Side-chain recognition between a nanobody and a MarR family regulator

The target was a MarR family winged helix-turn-helix transcriptional regulator from Actinomycetes: MDTDQASFTEPEGSDPSKAPGTEMHRKTFHLMRRVLQEHGAHWQTRLPQLTKPQYAALRAIRERPGIEQSAVATVAGIDKATLALVLLRLEQRGLITRAVDPLDRRRRLVHLTDDGDREVRNTFPAAAEVDAFLLDRLTPREGQQLLDLLTKLSAGQ

The starting binder was a nanobody: QVQLQESGGGLVQAGGSLRLSCAASGGTFEIILMAWFRQAPGKAREFAAGIQWYGKNTDYEDSVKGRFTISRDNAKNTMYLQMNSLKPEDTAVYYCAAVTGYKAGDYSSEEAYDYWGKGTQVTVSS

In silico complex, binder last:
């Protein structure tokens, strides 16, 4: 008999202000924040030399060589201010190059260097294991359902 | 490009056992999920078992659950399917399949998989 998890199911209070819809809104995003915090802590332990935004950017550039700089933010799922710092650091480390688009001088195109490609390939197993640390709590079907639901939420439709 | 090669198929008596192997080569570092599908004569190809390449989770179609065991050896880039208590209805061509990178969708469906082997025949006689 597993008795450890029963302590999480405290009785609902009699307070009328705790209507189910209000609690679901608070609980859903609270849990998302907790999951992301745990993921970040595990990431820092396993991959201290590369931040999550840096890795996301390298992955995006690897998938789309010559991607326009501003599009990296969207593909990598990071905000534009964070992207600017990430790309500067990655360039300083010799992991990417940036070149002016000859067809539109306002655009910068981004490519991985050989070192950048190597960094992604060497980092992938540990990054995948960090994801698995959390995703192993779900069945494969539940993981797919979660991905589908998050995709729906992120589409803004 | 990931290349997948199955082996270990053959003829076996009902109640017997076989172990299939699927060796992956090429750009294998991005594999996140591998699976076995099977196609019986005259039938659609169906999911049999799947395994996360990083992590602990496996999944099985109901008809093979308890009889088949999927496993992996990441150092050898190889997935295995141990098939015990084989029945004539397990007769099929067994295919290895793999997913690289994240992909939304139902991984019990063929459309979720990017790479496929050529298949290995398993025949279970009465």
């Amino acid at each position: 008999m597993d008795t450890d998890q029963a302590s999480f199911t405290e009785p609902e209070g009699s307070d009328p202000s705790k209507a189910p819809g209000t609690e679901m809104h608070r609980k859903t995003f609270h849990l998302m924040r907790r999951v992301l915090q745990e993921h970040g802590a595990h990431w820092q332990t396993r991959l201290p030399q590369l931040t999550k935004p840096q890795y996301a950017a390298l992955r995006a550039i690897r998938e789309r060589p010559g991607i326009e700089q501003s599009a990296v933010a969207t593909v990598a799922g990071i905000d534009k201010a964070t992207l600017a710092l990430v790309l500067l650091r990655l360039e300083q480390r010799g992991l990417i190059t940036r070149a002016v688009d000859p067809l539109d001088r306002r655009r910068r195109l981004v490519h991985l260097t050989d070192d950048g490609d190597r960094e992604v390939r060497n980092t992938f197993p540990a990054a995948a294991e960090v994801d698995a640390f959390l995703l192993d709590r779900l069945t494969p079907r539940e993981g797919q359902q979660l991905l589908d639901l998050l995709t729906k939420l992120s589409a803004g439709q | 490009q990931v290349q997948l090669q199955e082996s270990g198929g053959g003829l076996v008596q009902a109640g017997g056992s076989l172990r299939l192997s699927c060796a992956a080569s090429g750009g294998t570092f991005e594999i996140i999920l591998m699976a076995w599908f099977r196609q019986a004569p005259g039938k659609a190809r169906e999911f049999a078992a799947g395994i996360q390449w990083y992590g602990k989770n496996t999944d099985y179609e109901d008809s093979v659950k308890g009889r088949f065991t999927i496993s992996r050896d990441n150092a050898k880039n190889t997935m295995y399917l141990q098939m015990n208590s084989l029945k004539p209805e397990d007769t099929a061509v067994y295919y290895c399949a793999a997913v690289t990178g994240y992909k939304a969708g139902d991984y019990s469906s063929e459309e979720a998989y990017d790479y496929w082997g050529k298949g290995t025949q398993v025949t279970v006689s009465s």

Residues are numbered sequentially along each chain, without an antibody numbering scheme. All structures and outcomes were computed, and none was confirmed by experiment.

The site was mostly helical. In the binder's CDR1, Phe29 lay against target Arg62, Arg121 and Phe124, while Glu30 met Phe124 and formed a salt bridge with Arg62. In CDR2, Tyr54 covered target Phe124, Pro125, Ala128 and Glu129, with Lys56 at Asp136 and Asn57 at Leu138 and Pro140. CDR3 reached target Gln144 through Gly105 and Tyr107. This nanobody was the first baseline, the best design so far, on which changes were made and judged.

The first design, Glu30His+Asn57Tyr, was predicted to bind less strongly than the baseline. It had no reliable placement on the target. Histidine gave up the charge that paired with target Arg62, and tyrosine replaced an amide hydrogen-bonded to the backbone of target Leu138. Either loss could have been responsible.

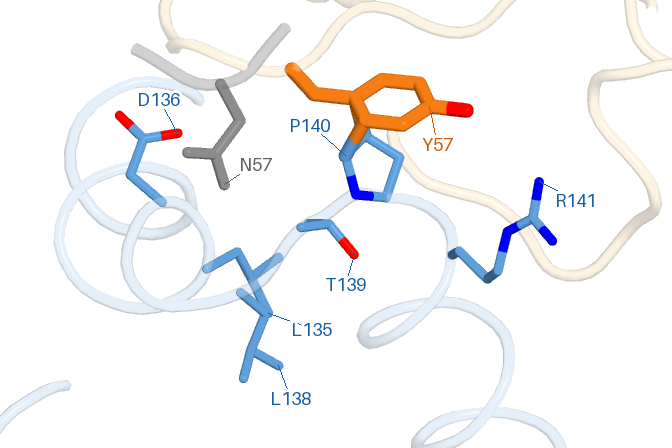
Asn57Tyr near target Asp136, Leu138 and Pro140, with the old side chain gray, the new one orange and target residues blue. In every panel, a dashed line is a polar contact in that particular model; only those that persist from model to model count as bonds in the text.

For Tyr54Asp+Gly55Asp, in CDR2, the predicted strength of binding shrank. No dependable complex emerged. The pair removed the ring covering target Phe124 and Pro125 and brought negative charges near target Glu129 and Asp136, so lost packing and repulsion were both plausible.

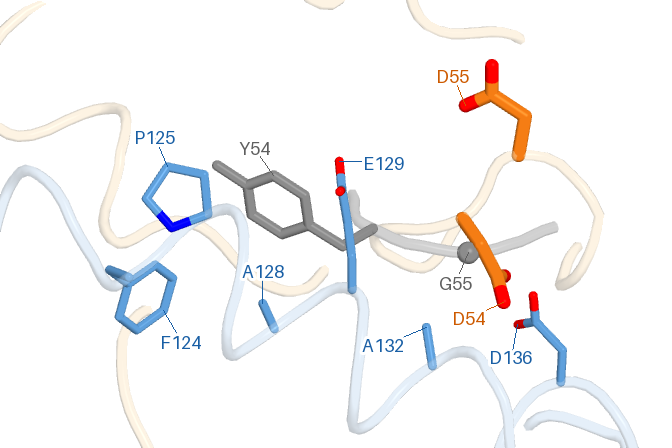
Tyr54Asp+Gly55Asp laid onto the baseline pose, beside target Phe124, Glu129 and Asp136.

With Tyr54Glu alone, the modelled interface bound worse. The binder's position was again uncertain. A carboxylate was presumably a poor substitute for a ring on the largely nonpolar patch beside target Glu129.

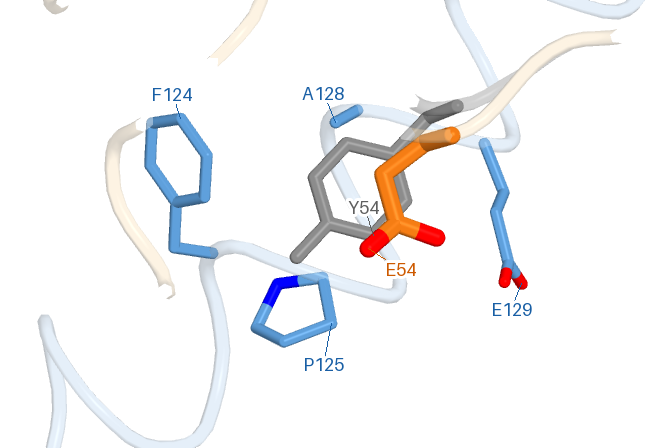
Tyr54Glu laid onto the baseline pose, beside target Phe124, Pro125, Ala128 and Glu129.

In the CDR3 design Tyr102Asn, the binder's predicted hold was essentially unchanged. The tyrosine had made no consistent contact and the asparagine only grazed target Arg59, so little seemed lost or gained. The baseline stayed.

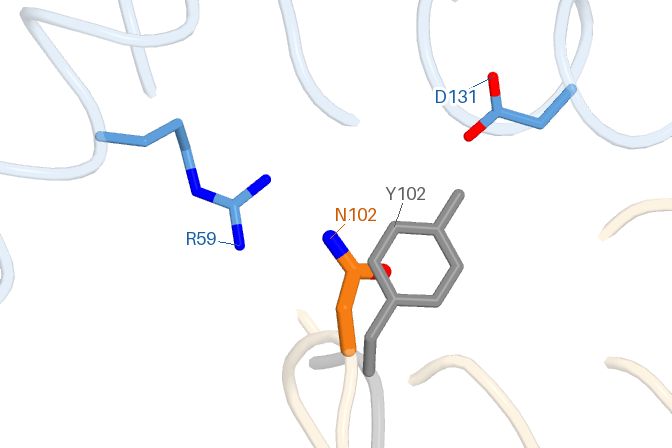
Tyr102Asn near target Arg59 and Asp131.

Thr58Tyr, in CDR2, appeared in the prediction to bind less strongly than the baseline. Threonine had only brushed target Pro140, yet the tyrosine design found no convincing pose. That marginal contact did not explain the result.

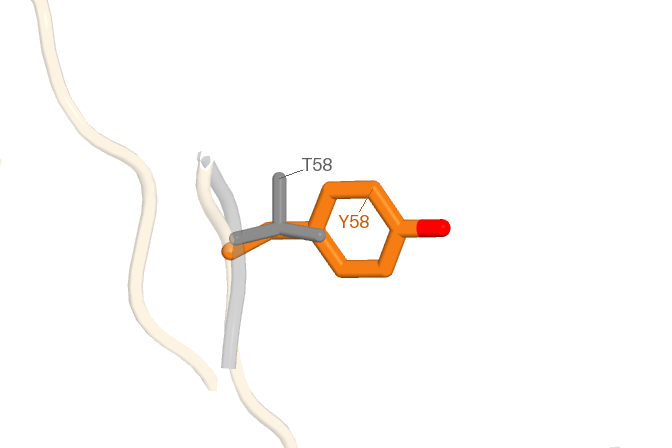
Thr58Tyr, with no target residue close enough to be drawn.

For Tyr54Trp+Tyr107Arg, the computed strength of binding fell. The complex could not be placed with confidence. The larger ring may have fitted the target's Phe124 patch poorly, or arginine may have failed to replace the aromatic packing on target Gln144.

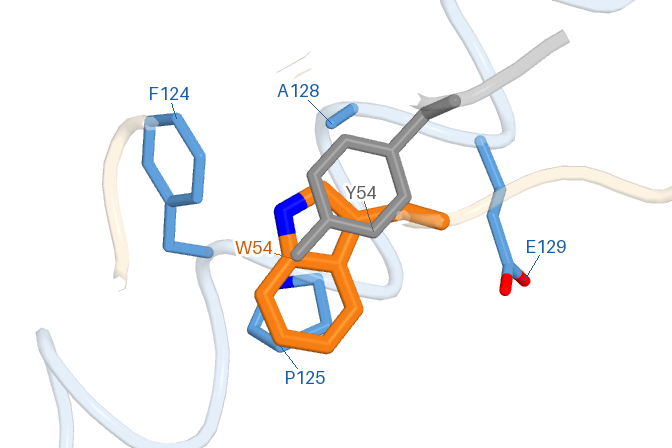
Tyr54Trp beside target Phe124, Pro125, Ala128 and Glu129.

With Tyr102Asp+Tyr107Trp, the interface was predicted to bind better. Asp102 formed a salt bridge with target Arg59, which neutral asparagine could not do. Trp107 rested on target Pro140, whereas tyrosine had rested on Gln144. Aromatic faces commonly pack well against proline rings, but neither change was tried alone, so the credit could not be divided. This design became the baseline.

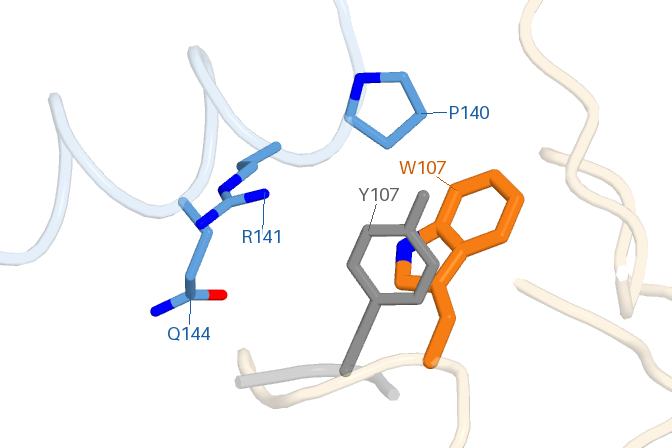
Tyr107Trp near target Pro140, Arg141 and Gln144.

In the Asn57Arg design, the modelled hold was stronger. The hydrogen bond to target Leu138 gave way to packing along target Leu135 and Asp136, and binder Tyr54 picked up contact with Glu129. Arginine's long aliphatic stem and positive tip probably suited this mixed nonpolar and acidic surface, although no salt bridge appeared. The change was carried forward.

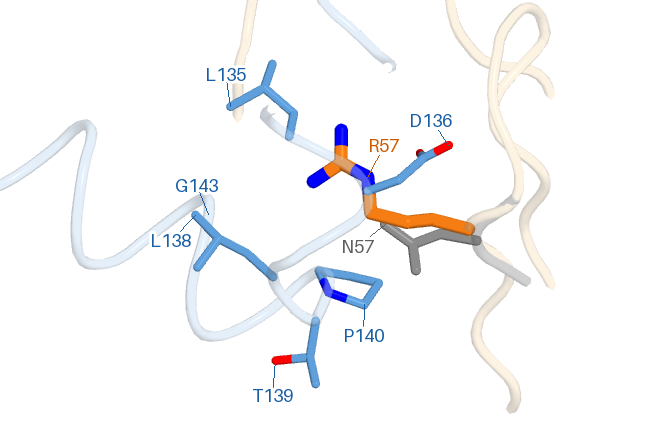
Asn57Arg near target Leu135, Asp136, Leu138 and Pro140.

Phe29Tyr+Ala112Ser was predicted to bind more strongly than the baseline. Tyr29 stayed against target Arg62 and Arg121, left Phe124, and added a hydrogen bond to Arg62. Position 112, in CDR3, made no lasting contact with either side chain. The tyrosine hydroxyl was thus a tempting explanation, but it was not tested separately, and its bond did not persist in later models. Both changes were kept.

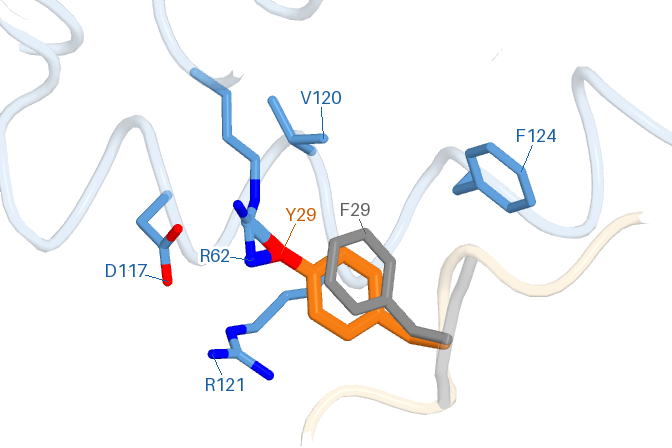
Phe29Tyr near target Arg62, Arg121 and Phe124.

For Gln52Ala, in CDR2, the predicted strength of binding grew. Glutamine had skimmed target Ala132 and Asp136, alanine made no regular contact, and binder Arg57 no longer lay against target Pro140. These contacts did not account for the gain, though a smaller side chain may have eased crowding. This became the new baseline.

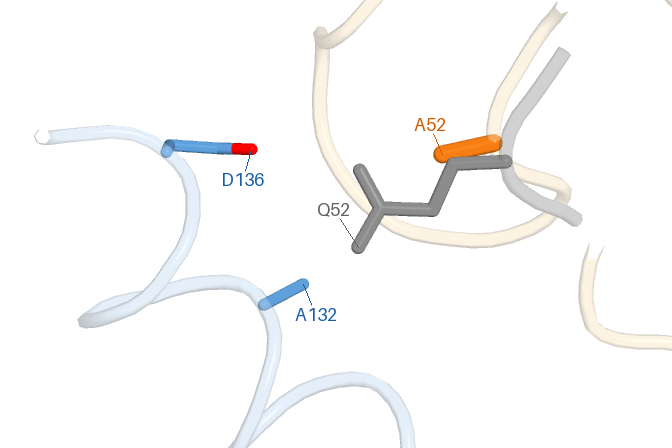
Gln52Ala near target Ala132 and Asp136.

With Glu30Tyr+Ile31Val, the computed interface bound no differently. Tyr30 traded the salt bridge for hydrogen bonds to target Arg62 and the backbone of Arg121, and spread over both arginines, Val120 and Phe124. Val31, like isoleucine, just reached target Phe124. The broader packing may have offset the lost charge pair. Neither change was kept.

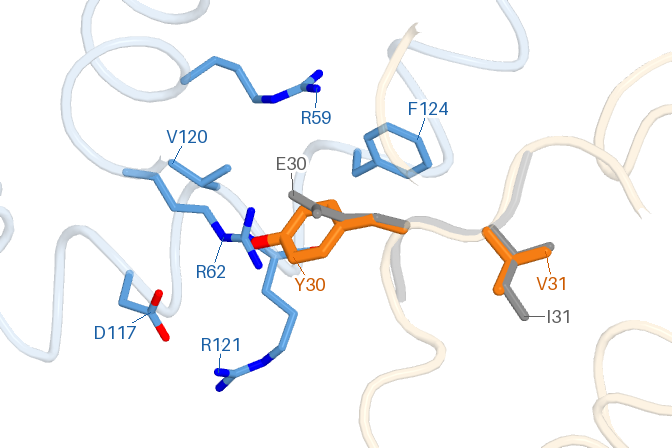
Glu30Tyr+Ile31Val near target Arg62, Val120, Arg121 and Phe124.

In the Thr58Leu design, the predicted hold remained about the same. Leucine, like threonine, only brushed target Pro140. This peripheral position apparently tolerated an aliphatic side chain better than it had a bulky ring. The baseline was retained.

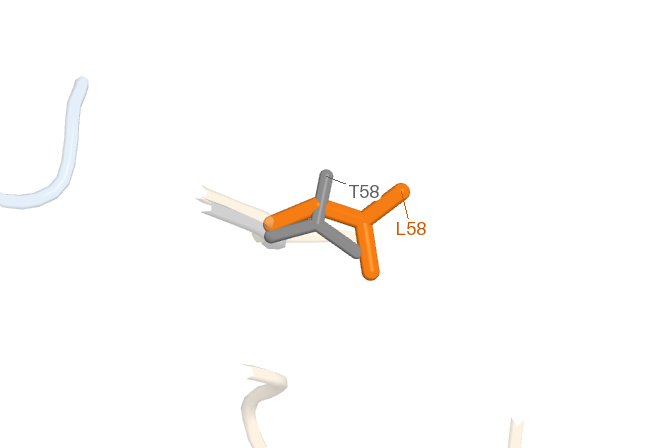
Thr58Leu, with no target residue within drawing range.

Ile32Trp+Trp107Lys seemed, by prediction, to bind less strongly than the baseline. In CDR1, Ile32 had packed against target Phe124, whereas tryptophan lay on Ala128 and Leu135. Lys107 abandoned target Pro140 and scarcely reached Gln144, and binder Asp106 lost its backbone hydrogen bond to Gln144. A new salt bridge from binder Arg57 to target Asp136 evidently did not compensate. Either change could have caused the decline.

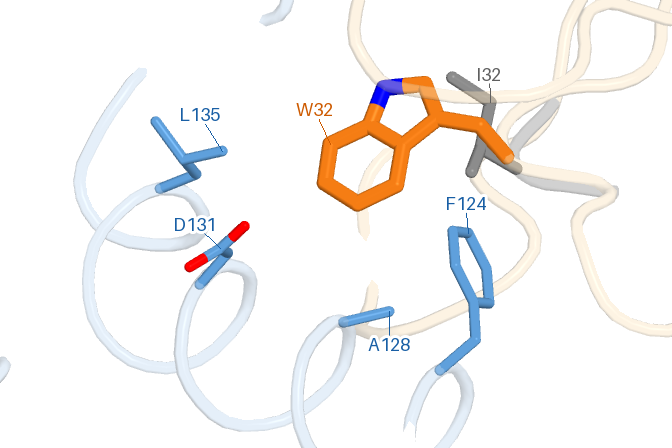
Ile32Trp near target Phe124, Ala128 and Leu135.

For Tyr29Asp+Gly55Lys, the modelled strength of binding shrank sharply. No credible pose remained, although each new charge looked complementary to its surroundings. Aspartate removed the ring lying on target Arg121, and lysine added bulk where glycine had sat just off target Glu129, Ala132 and Asp136. Shape may have mattered more than charge at one or both positions.

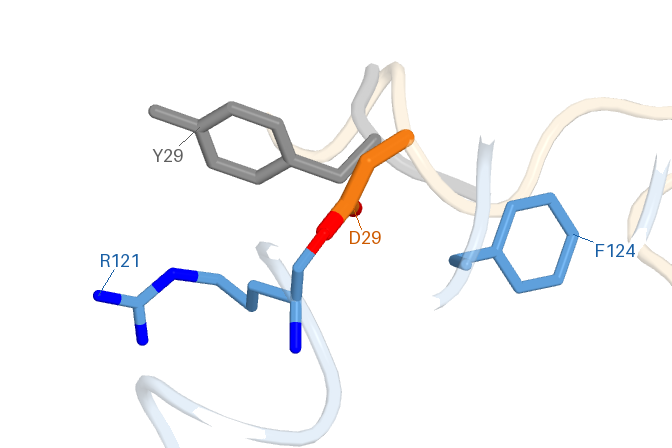
Tyr29Asp laid onto the baseline pose, beside target Arg121 and Phe124.

With Thr100Leu, in CDR3, the interface was predicted to bind about as well as before. Neither side chain engaged the target consistently, and added packing of binder Asp106 on target Gln144 brought no evident benefit. The change was set aside.

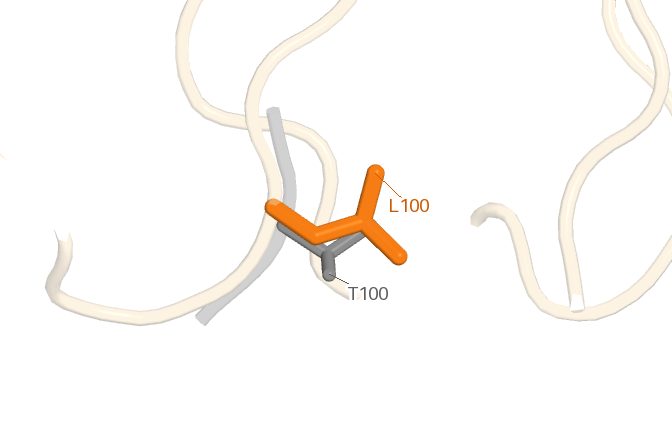
Thr100Leu, with no target residue near enough to be shown.

In the Thr58Leu+Trp107Ile design, the predicted hold was far weaker. Leu58 remained peripheral, Ile107 still rested on target Pro140, and binder Asp106 gained packing on Gln144. Because Thr58Leu alone had been neutral on the same baseline, the loss pointed to Trp107Ile. A compact, branched side chain probably could not replace the broad indole face, even while touching the same proline.

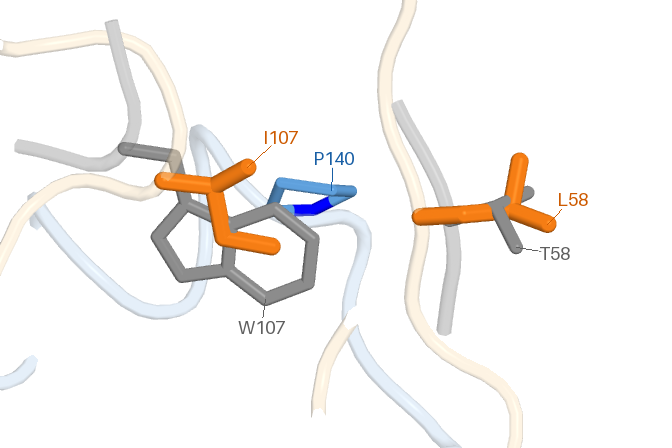
Thr58Leu+Trp107Ile, with target Pro140.

The best design carried Phe29Tyr+Gln52Ala+Asn57Arg+Tyr102Asp+Tyr107Trp+Ala112Ser. It was predicted to bind far better than the starting nanobody, with a confidently modelled interface.

Its sequence was: QVQLQESGGGLVQAGGSLRLSCAASGGTYEIILMAWFRQAPGKAREFAAGIAWYGKRTDYEDSVKGRFTISRDNAKNTMYLQMNSLKPEDTAVYYCAAVTGDKAGDWSSEESYDYWGKGTQVTVSS

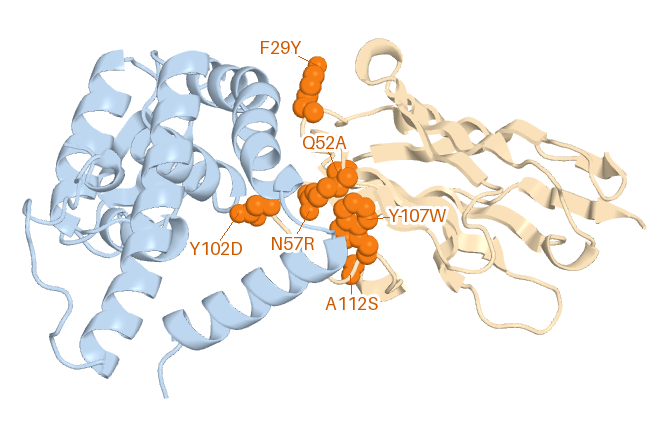
The final complex, with the target pale blue, the binder pale orange and side chains that differ from the start as orange spheres.

Overall, the predictions favored aromatic side chains at separate points on this target: binder Tyr29 on Arg121, Tyr54 on the patch from Phe124 to Glu129, and Trp107 on Pro140. Around them, binder Glu30 paired with target Arg62, though a design with tyrosine there did as well, and Ile32 lay on Phe124. Long basic side chains at binder positions 56 and 57 suited target Asp136, while Asp106 made a backbone hydrogen bond to target Gln144. Binder Asp59 and Ala104 added packing on target Pro140 and Leu147. A small residue was preferred at position 52. Asp102 arrived with a predicted gain, but its bridge to target Arg59 was not among the final contacts.

The predictions argued against an acid at binder position 54, tyrosine at 58 and isoleucine at 107. Charged replacements at 29, 55 and 107, and tryptophan at 32 or 54, were also suspect, although each was tried only alongside another change.